# Fitting a minibinder to a butterfly chemosensory protein

How does a small protein grip a surface where greasy side chains lie among charges, amides and exposed backbone? Covering nonpolar atoms is generally favorable, but a polar group stripped of water needs a new partner. This is the problem posed by our target, a chemosensory protein from the butterfly family Pieridae.

Target sequence: MFISIITCLLLSPAIFGYDEKYNNVDVDKIISDDTLLLNYINCFLDKGPCDSDFAQDYRDMLPEVIATACGKCTDIQKKNVRKIITVIFEKKTVLAAELQAKYDPESKYQDKIAALMKDD

Starting binder sequence: QEDEDSPMTLFKYFQALHLAVKNGDMSAEEFKAVMGVKDEEEFKKAVRKLGKKYYEKLLAKKLGSEAEAQ

Co-folded model of the target and the binder:
């Protein structure tokens, strides 16, 4: 009766790596469509709904992705993340600053993220 | 030929501002003023100007620190 109390309830729904279904995301479509890009960014900033494809999943993964500098990402996902960060920083630089303030307010992970960006 | 306009240079300068405020070289008030700029072009200008300043300070400290650590 009281067995189901424990163990598995403490586990995050996040598994040990990111699902390879995220390898197939069309990053070029997202970064080239300003409205779509803004919809994702506003979802991540709690300024809009998370109803774009996989937006809620990406938001749920963001704290870990940032803290590990994509440490659990596949090679394809790292390439995609580098492309997205580059475009956000170029086209939505103010929003990129807001994203960093929200998800890394103490600037703890910036050296690791810089290393990720250098890895071509 | 504006290498300082590249996204990667802008990213490096932005990270230098974060480190400068964290290590006390830049006041929290000055950092907050830069981060409050809402116009994209004006924000990029501020990041390039101040980011280059603090990036060069960080490089100078790292080179000096490495020499002393040896």
């Amino acid at each position: 009766m009281f067995i189901s109390i424990i163990t598995c309830l403490l586990l995050s729904p996040a598994i040990f790596g990111y699902d390879e279904k995220y390898n197939n995301v069309d990053v070029d479509k997202i970064i080239s469509d300003d409205t779509l890009l803004l919809n994702y960014i506003n979802c991540f900033l709690d300024k809009g709904p998370c109803d774009s494809d996989f937006a809620q999943d990406y938001r749920d993964m963001l704290p870990e992705v940032i803290a590990t500098a994509c440490g659990k990402c596949t090679d394809i996902q790292k390439k995609n993340v580098r492309k997205i960060i580059t475009v956000i920083f170029e086209k939505k630089t103010v929003l990129a600053a807001e994203l960093q303030a929200k998800y890394d307010p103490e600037s703890k992970y910036q050296d690791k993220i810089a290393a990720l960006m250098k890895d071509d | 030929q504006e290498d300082e306009d590249s996204p990667m240079t802008l990213f490096k300068y932005f990270q230098a501002l974060h480190l400068a405020v964290k290590n006390g070289d830049m006041s929290a008030e000055e950092f907050k003023a830069v981060m409050g700029v809402k116009d994209e072009e004006e924000f990029k200008k501020a990041v390039r100007k101040l980011g280059k300043k603090y990036y060069e300070k960080l490089l100078a400290k790292k080179l000096g620190s490495e020499a002393e650590a040896q």

All structures and binding outcomes here come from computational prediction, and none has been measured. The binder has 70 residues, and every residue mentioned with a higher number belongs to the target. Each variant is made from, and compared with, the parent sequence, meaning the best design so far.

## Where helices 1 and 3 meet the target

What happens when we change methionine 8 to serine and lysine 44 to tyrosine? The variant scores below the parent sequence. On helix 1, Met8 rests against the target's Met117, while on helix 3, Lys44 touches Thr93 and hydrogen-bonds to the backbone of Glu90. The variant cannot be placed reliably, so the loss of these contacts is only a plausible explanation.

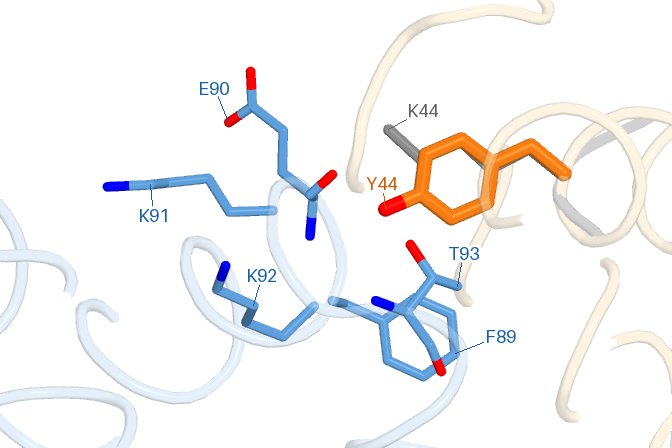
Lysine 44 to tyrosine, overlaid on the parent's pose near Glu90 and Thr93, with the old side chain gray, the new one orange and target residues blue. In every panel, a dashed line is a polar contact in that particular model; the text counts only contacts that most of the models share.

What about histidine 18 to arginine with leucine 19 to glutamate, both on helix 1? The pair is predicted to boost binding and is carried forward. His18 contacts only the target's Ser107. Arg18 keeps that hydrogen bond and adds others to the backbone of Gln100 and Asp104, as suits a long side chain tipped with donors. Glu19 finds no lasting partner, so arginine is the likelier contributor.

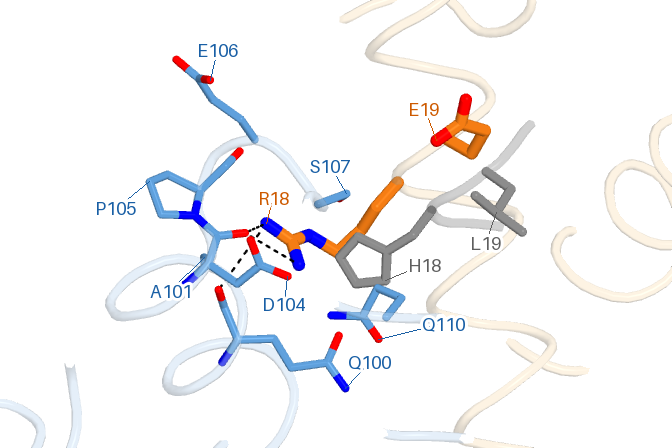
Histidine 18 to arginine and leucine 19 to glutamate, near the target's Gln100, Asp104 and Ser107.

## Around the target's Gln100 and Thr93

Suppose we change arginine 18 to asparagine and glutamate 40 to leucine? The modelled interaction gets much weaker, with no dependable pose. Glu40, on helix 3, hydrogen-bonds to the backbone of the target's Thr93 and Val94. A leucine side chain cannot do that, and asparagine probably lacks arginine's reach.

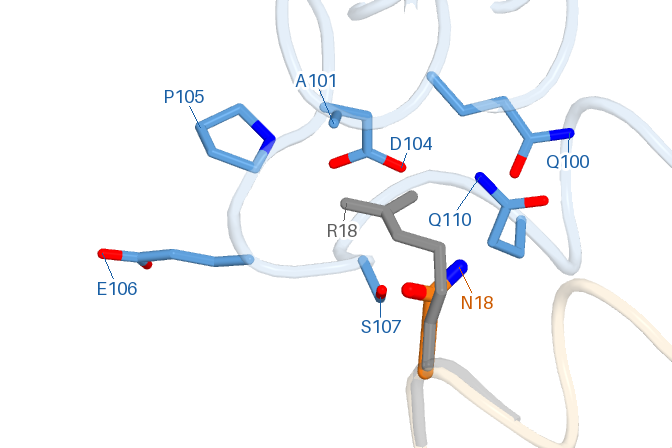
Arginine 18 to asparagine, overlaid on the parent's pose beside the target's Gln100 and Asp104.

How does proline 7 to leucine fare alongside arginine 18 to isoleucine? It scores far below the parent sequence, and its placement is uncertain. Pro7 lies against the target's Thr86, Phe89 and Glu90, where leucine may fit poorly, and isoleucine has no side-chain donors to replace those of Arg18.

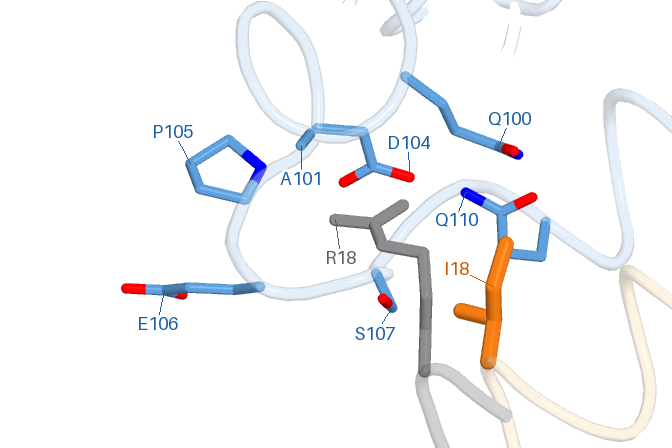
Arginine 18 to isoleucine, with the target's Gln100, Asp104 and Ser107.

And phenylalanine 14 to methionine with arginine 18 to glutamine? These substitutions are predicted to diminish binding sharply. Phe14 sits on the target's Ala97 and Gln100, next to the patch that Arg18 holds. Glutamine can donate hydrogen bonds but is shorter than arginine and uncharged. Without a trustworthy structure or separate tests, we cannot divide the blame.

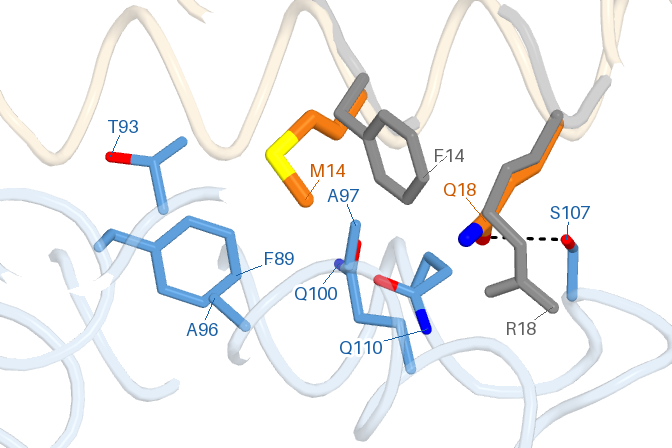
Phenylalanine 14 to methionine and arginine 18 to glutamine, near the target's Phe89, Ala97 and Gln100.

What follows from leucine 10 to methionine and glutamate 40 to arginine? Predicted binding weakens greatly, and no clear arrangement emerges. Leu10 only grazes the target's Phe89 and Thr93, so suspicion falls on position 40, where arginine would replace a hydrogen-bond acceptor and bring positive charge toward the target's Lys92.

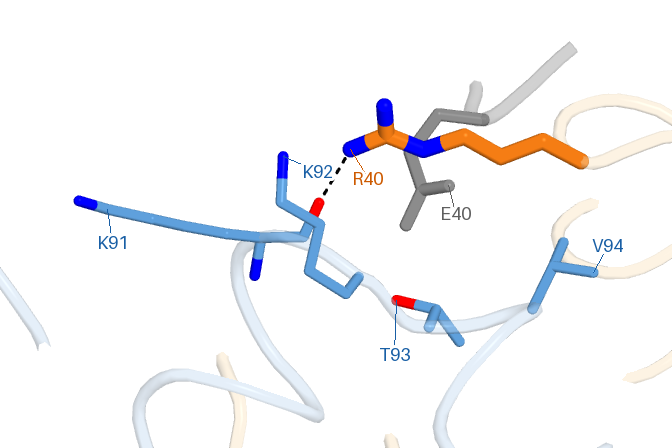
Glutamate 40 to arginine, beside the target's Lys92, Thr93 and Val94.

## Helix 1 between the target's Thr86 and Gln110

What if we change proline 7 to alanine and glutamine 15 to serine? The modelled interaction gets stronger, and this variant becomes the parent sequence. Ala7 keeps only the contact with the target's Thr86. Ser15 still touches Gln110 and adds a hydrogen bond to it through backbone. The binder's Met8 now reaches Lys118, and Phe11 reaches Gln100 and Gln110, suggesting that smaller side chains let the helix settle differently.

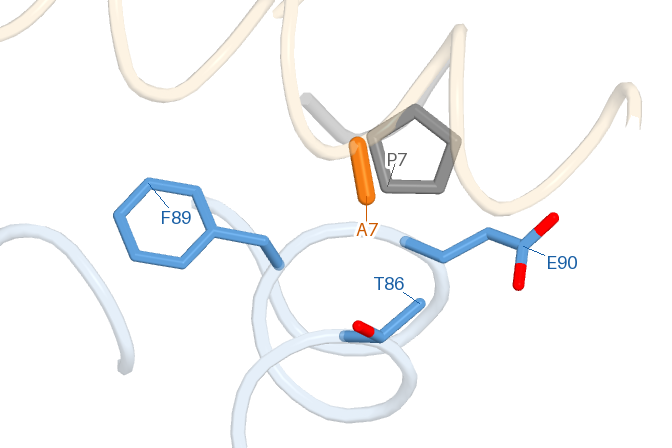
Proline 7 to alanine, with the target's Thr86, Phe89 and Glu90.

Where do arginine 18 to glycine and phenylalanine 43 to alanine take us? The variant scores far below the parent sequence and has no reliable pose. Phe43, on helix 3, covers the target's Thr93, Val94 and Ala97. Alanine would cover much less, while glycine gives up arginine's side-chain bonds and may loosen helix 1.

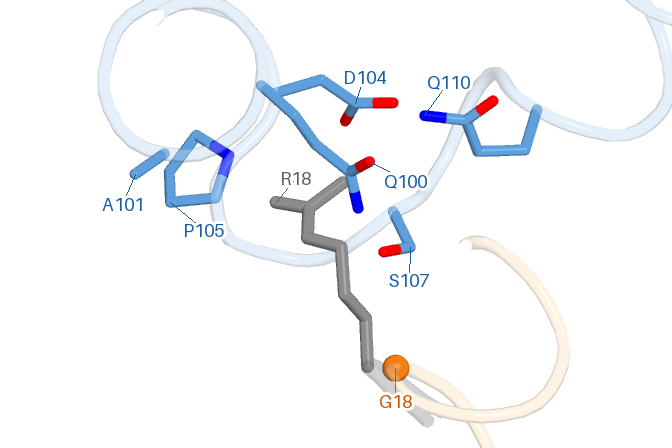
Arginine 18 to glycine, near the target's Gln100, Asp104 and Gln110.

At the same positions, what of arginine 18 to phenylalanine and phenylalanine 43 to tyrosine? This pair is also predicted to weaken binding greatly, leaving the geometry unresolved. A phenyl ring cannot reproduce the bonds from Arg18 to the target's Gln100, Asp104 and Gln110, and the tyrosine hydroxyl may lack a partner near Val94.

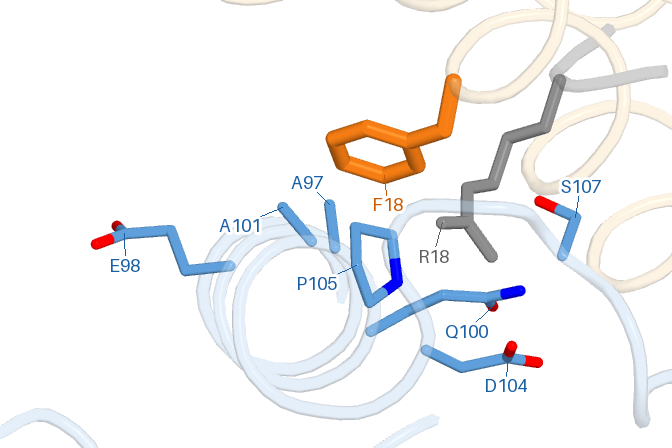
Arginine 18 to phenylalanine, near the target's Gln100, Ala101 and Asp104.

How about alanine 7 to proline, serine 15 to glutamine, arginine 18 to valine and glutamate 40 to serine? The modelled interaction gets far weaker, with no credible placement. The first two substitutions restore an earlier parent that docks well. That points to Val18, Ser40 or both, which probably cannot maintain the bonds to the target's backbone.

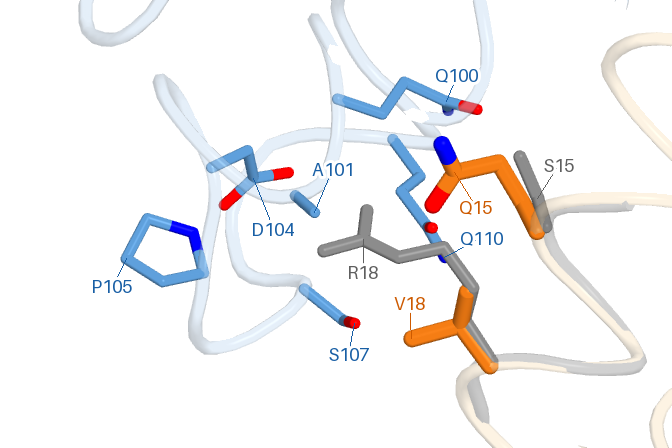
Arginine 18 to valine and serine 15 to glutamine, overlaid on the parent's pose near the target's Gln100 and Gln110.

What do serine 15 to glutamine and arginine 18 to histidine do together? They are predicted to diminish binding. His18 merely leans on the target's Ser107, and Gln15 touches Gln110 without the hydrogen bond. The added contacts of the binder's Met8 and Phe11 vanish too, so Ala7 is apparently not enough to preserve them here.

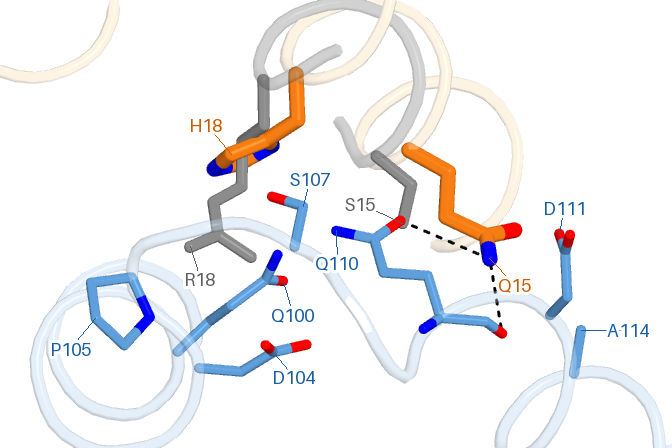
Serine 15 to glutamine and arginine 18 to histidine, with the target's Ser107 and Gln110.

What would you expect from alanine 7 to lysine and lysine 38 to glycine? The variant scores far below the parent sequence and cannot be positioned with confidence. Lysine may crowd the spot where Ala7 meets the target's Thr86. Lys38 only brushes Val94, but glycine could make its binder loop too flexible.

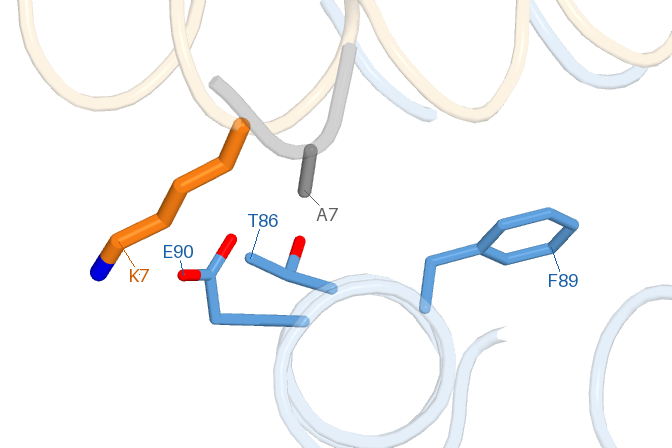
Alanine 7 to lysine, beside the target's Thr86 and Glu90.

## The target's surface from Phe89 to Gln100

How does phenylalanine 14 to methionine behave with glutamate 40 to aspartate? The pair is predicted to strengthen binding, and both are kept. Met14 retains the target's Ala97 and Gln100 and adds Phe89, Thr93 and Ala96, perhaps because a flexible chain follows this surface better than a ring. The shorter Asp40 still bonds to the backbone of Thr93 and Val94, while Arg18 trades the backbone of Gln100 for that of Pro105. The earlier setback involving Met14 now looks more attributable to Gln18.

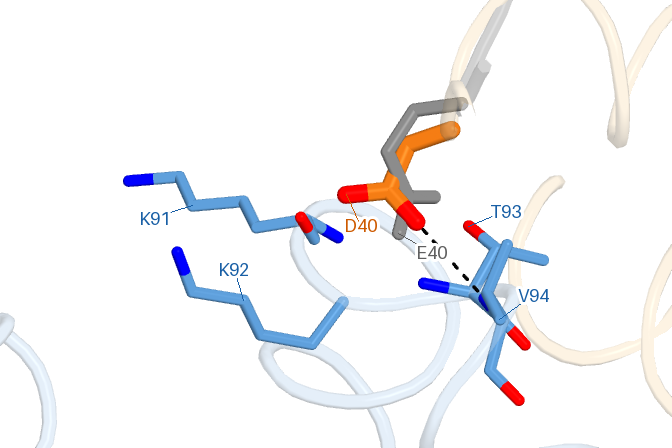
Glutamate 40 to aspartate, with the target's Lys92, Thr93 and Val94.

What comes of methionine 14 to phenylalanine with arginine 18 to asparagine? This variant scores below the parent sequence. Phe14 contacts just the target's Ala97 and Gln100. Asn18 hardly reaches Gln100 and Ser107, whereas Arg18 rests on Gln100 and Ala101 and bonds to Pro105. Both losses probably matter.

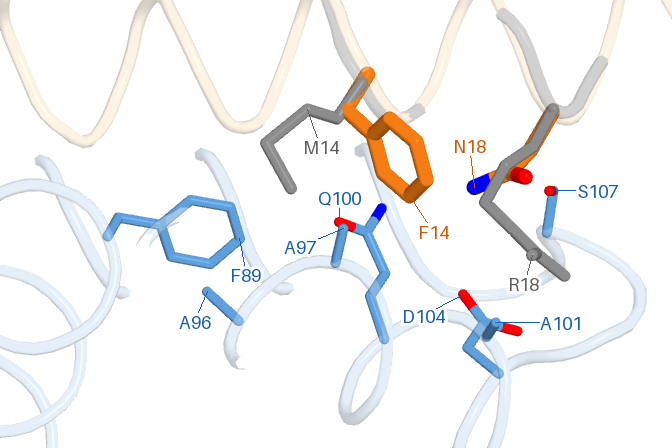
Methionine 14 to phenylalanine and arginine 18 to asparagine, near the target's Phe89, Ala97 and Gln100.

## The target's Met117 patch and the rim

Suppose we combine glutamate 4 to glutamine, methionine 8 to leucine, phenylalanine 43 to leucine and lysine 62 to arginine? The variant scores above the parent sequence and replaces it. Where Glu4 has no stable partner, Gln4 bonds to the backbone of the target's Met117 and touches Asp119, an approach that a neutral amide should find easier. Leu8 preserves the contacts with Ala114, Met117 and Lys118. Leu43 keeps Thr93 and Val94 but releases Ala97, and Arg62 maintains the salt bridge to Asp111. No single substitution can claim the gain.

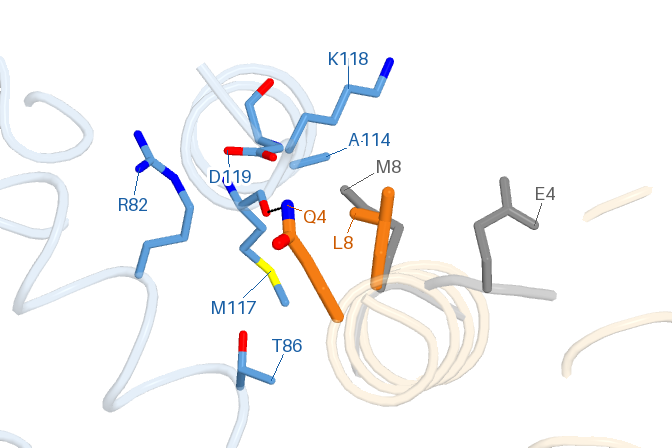
Methionine 8 to leucine and glutamate 4 to glutamine, near the target's Met117, Lys118 and Asp119.

What about phenylalanine 11 to tyrosine, glutamate 19 to glutamine, lysine 38 to isoleucine and leucine 43 to valine? The modelled interaction gets weaker. Tyr11 gains hydrogen bonds to the target's Gln100 and Asp104 but leaves Ala114 and Met117, and Val43 loses Thr93. Gln19 bonds to Ser107 in place of Gln110, while position 38 still only skims Val94. The new polar contacts may not repay the lost packing.

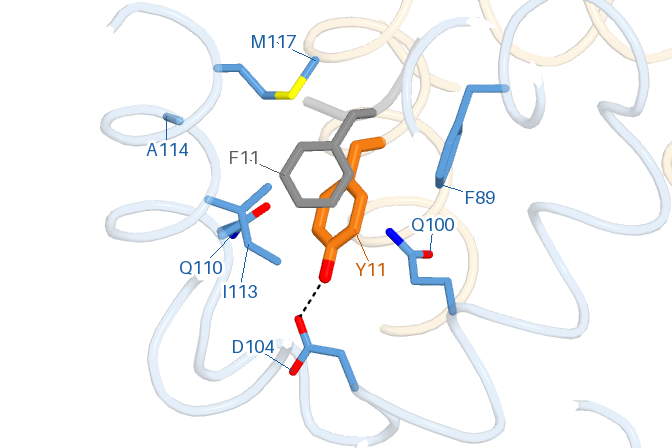
Phenylalanine 11 to tyrosine, among the target's Phe89, Asp104, Ala114 and Met117.

And asparagine 23 to aspartate on helix 1, with glycine 36 to serine on helix 2? Predicted binding is essentially unchanged, and the parent sequence stays. Neither position holds a lasting target contact before or after. Elsewhere, the binder's Gln4 gains a bond to the backbone of Lys118, while Lys22 loses its salt bridge to Glu106 and Met35 leaves Ala97.

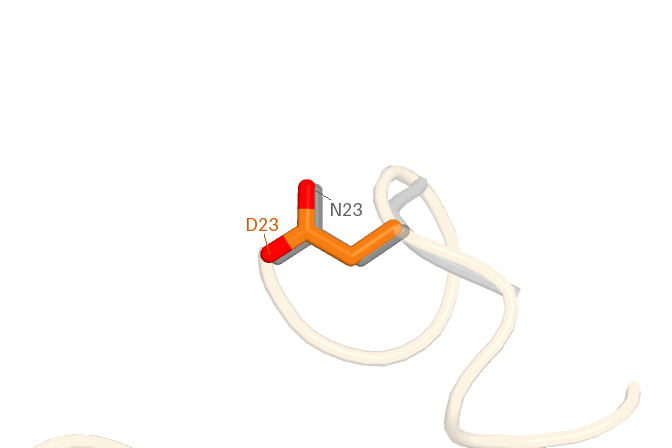
Asparagine 23 to aspartate, with no target residue near enough to draw.

## The interface as a whole

The best design is the variant that introduces Gln4, Leu8, Leu43 and Arg62, and it also inherits Ala7, Met14, Ser15, Arg18, Glu19 and Asp40. It scores far above the starting binder, with a confidently predicted interface.

Its sequence: QEDQDSALTLFKYMSALREAVKNGDMSAEEFKAVMGVKDDEELKKAVRKLGKKYYEKLLAKRLGSEAEAQ

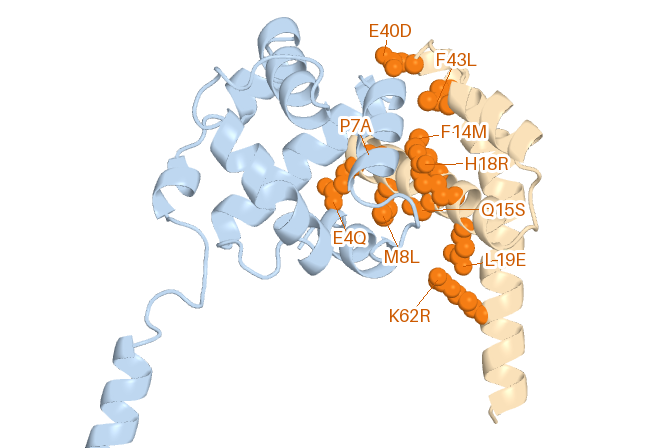
The final complex, with the target pale blue, the binder pale orange and side chains that differ from the start as orange spheres.

So what does this target want? The predictions favor a nonpolar face on helix 1, with Leu8 against the target's Ala114 and Met117, Phe11 spanning Phe89, Ile113 and Met117, and flexible Met14 over Phe89 and Ala97. Small residues at binder positions 7 and 15 appear to suit that fit, while Leu43 on helix 3 covers Thr93 and Val94.

They also favor two polar anchors on the binder: arginine at 18, donating hydrogen bonds around the target's Gln100, and a carboxylate at 40, meeting the backbone of Thr93 and Val94. At the rim, the best design offers a neutral amide at 4 and a positive charge at 62.

The predictions argue against replacing Arg18 or removing the acid at 40, since every such variant scores lower. More tentatively, they discourage long side chains at 7, tyrosine at 11 and small residues at 8 or 43. Because every variant combines substitutions, each of these preferences remains an inference.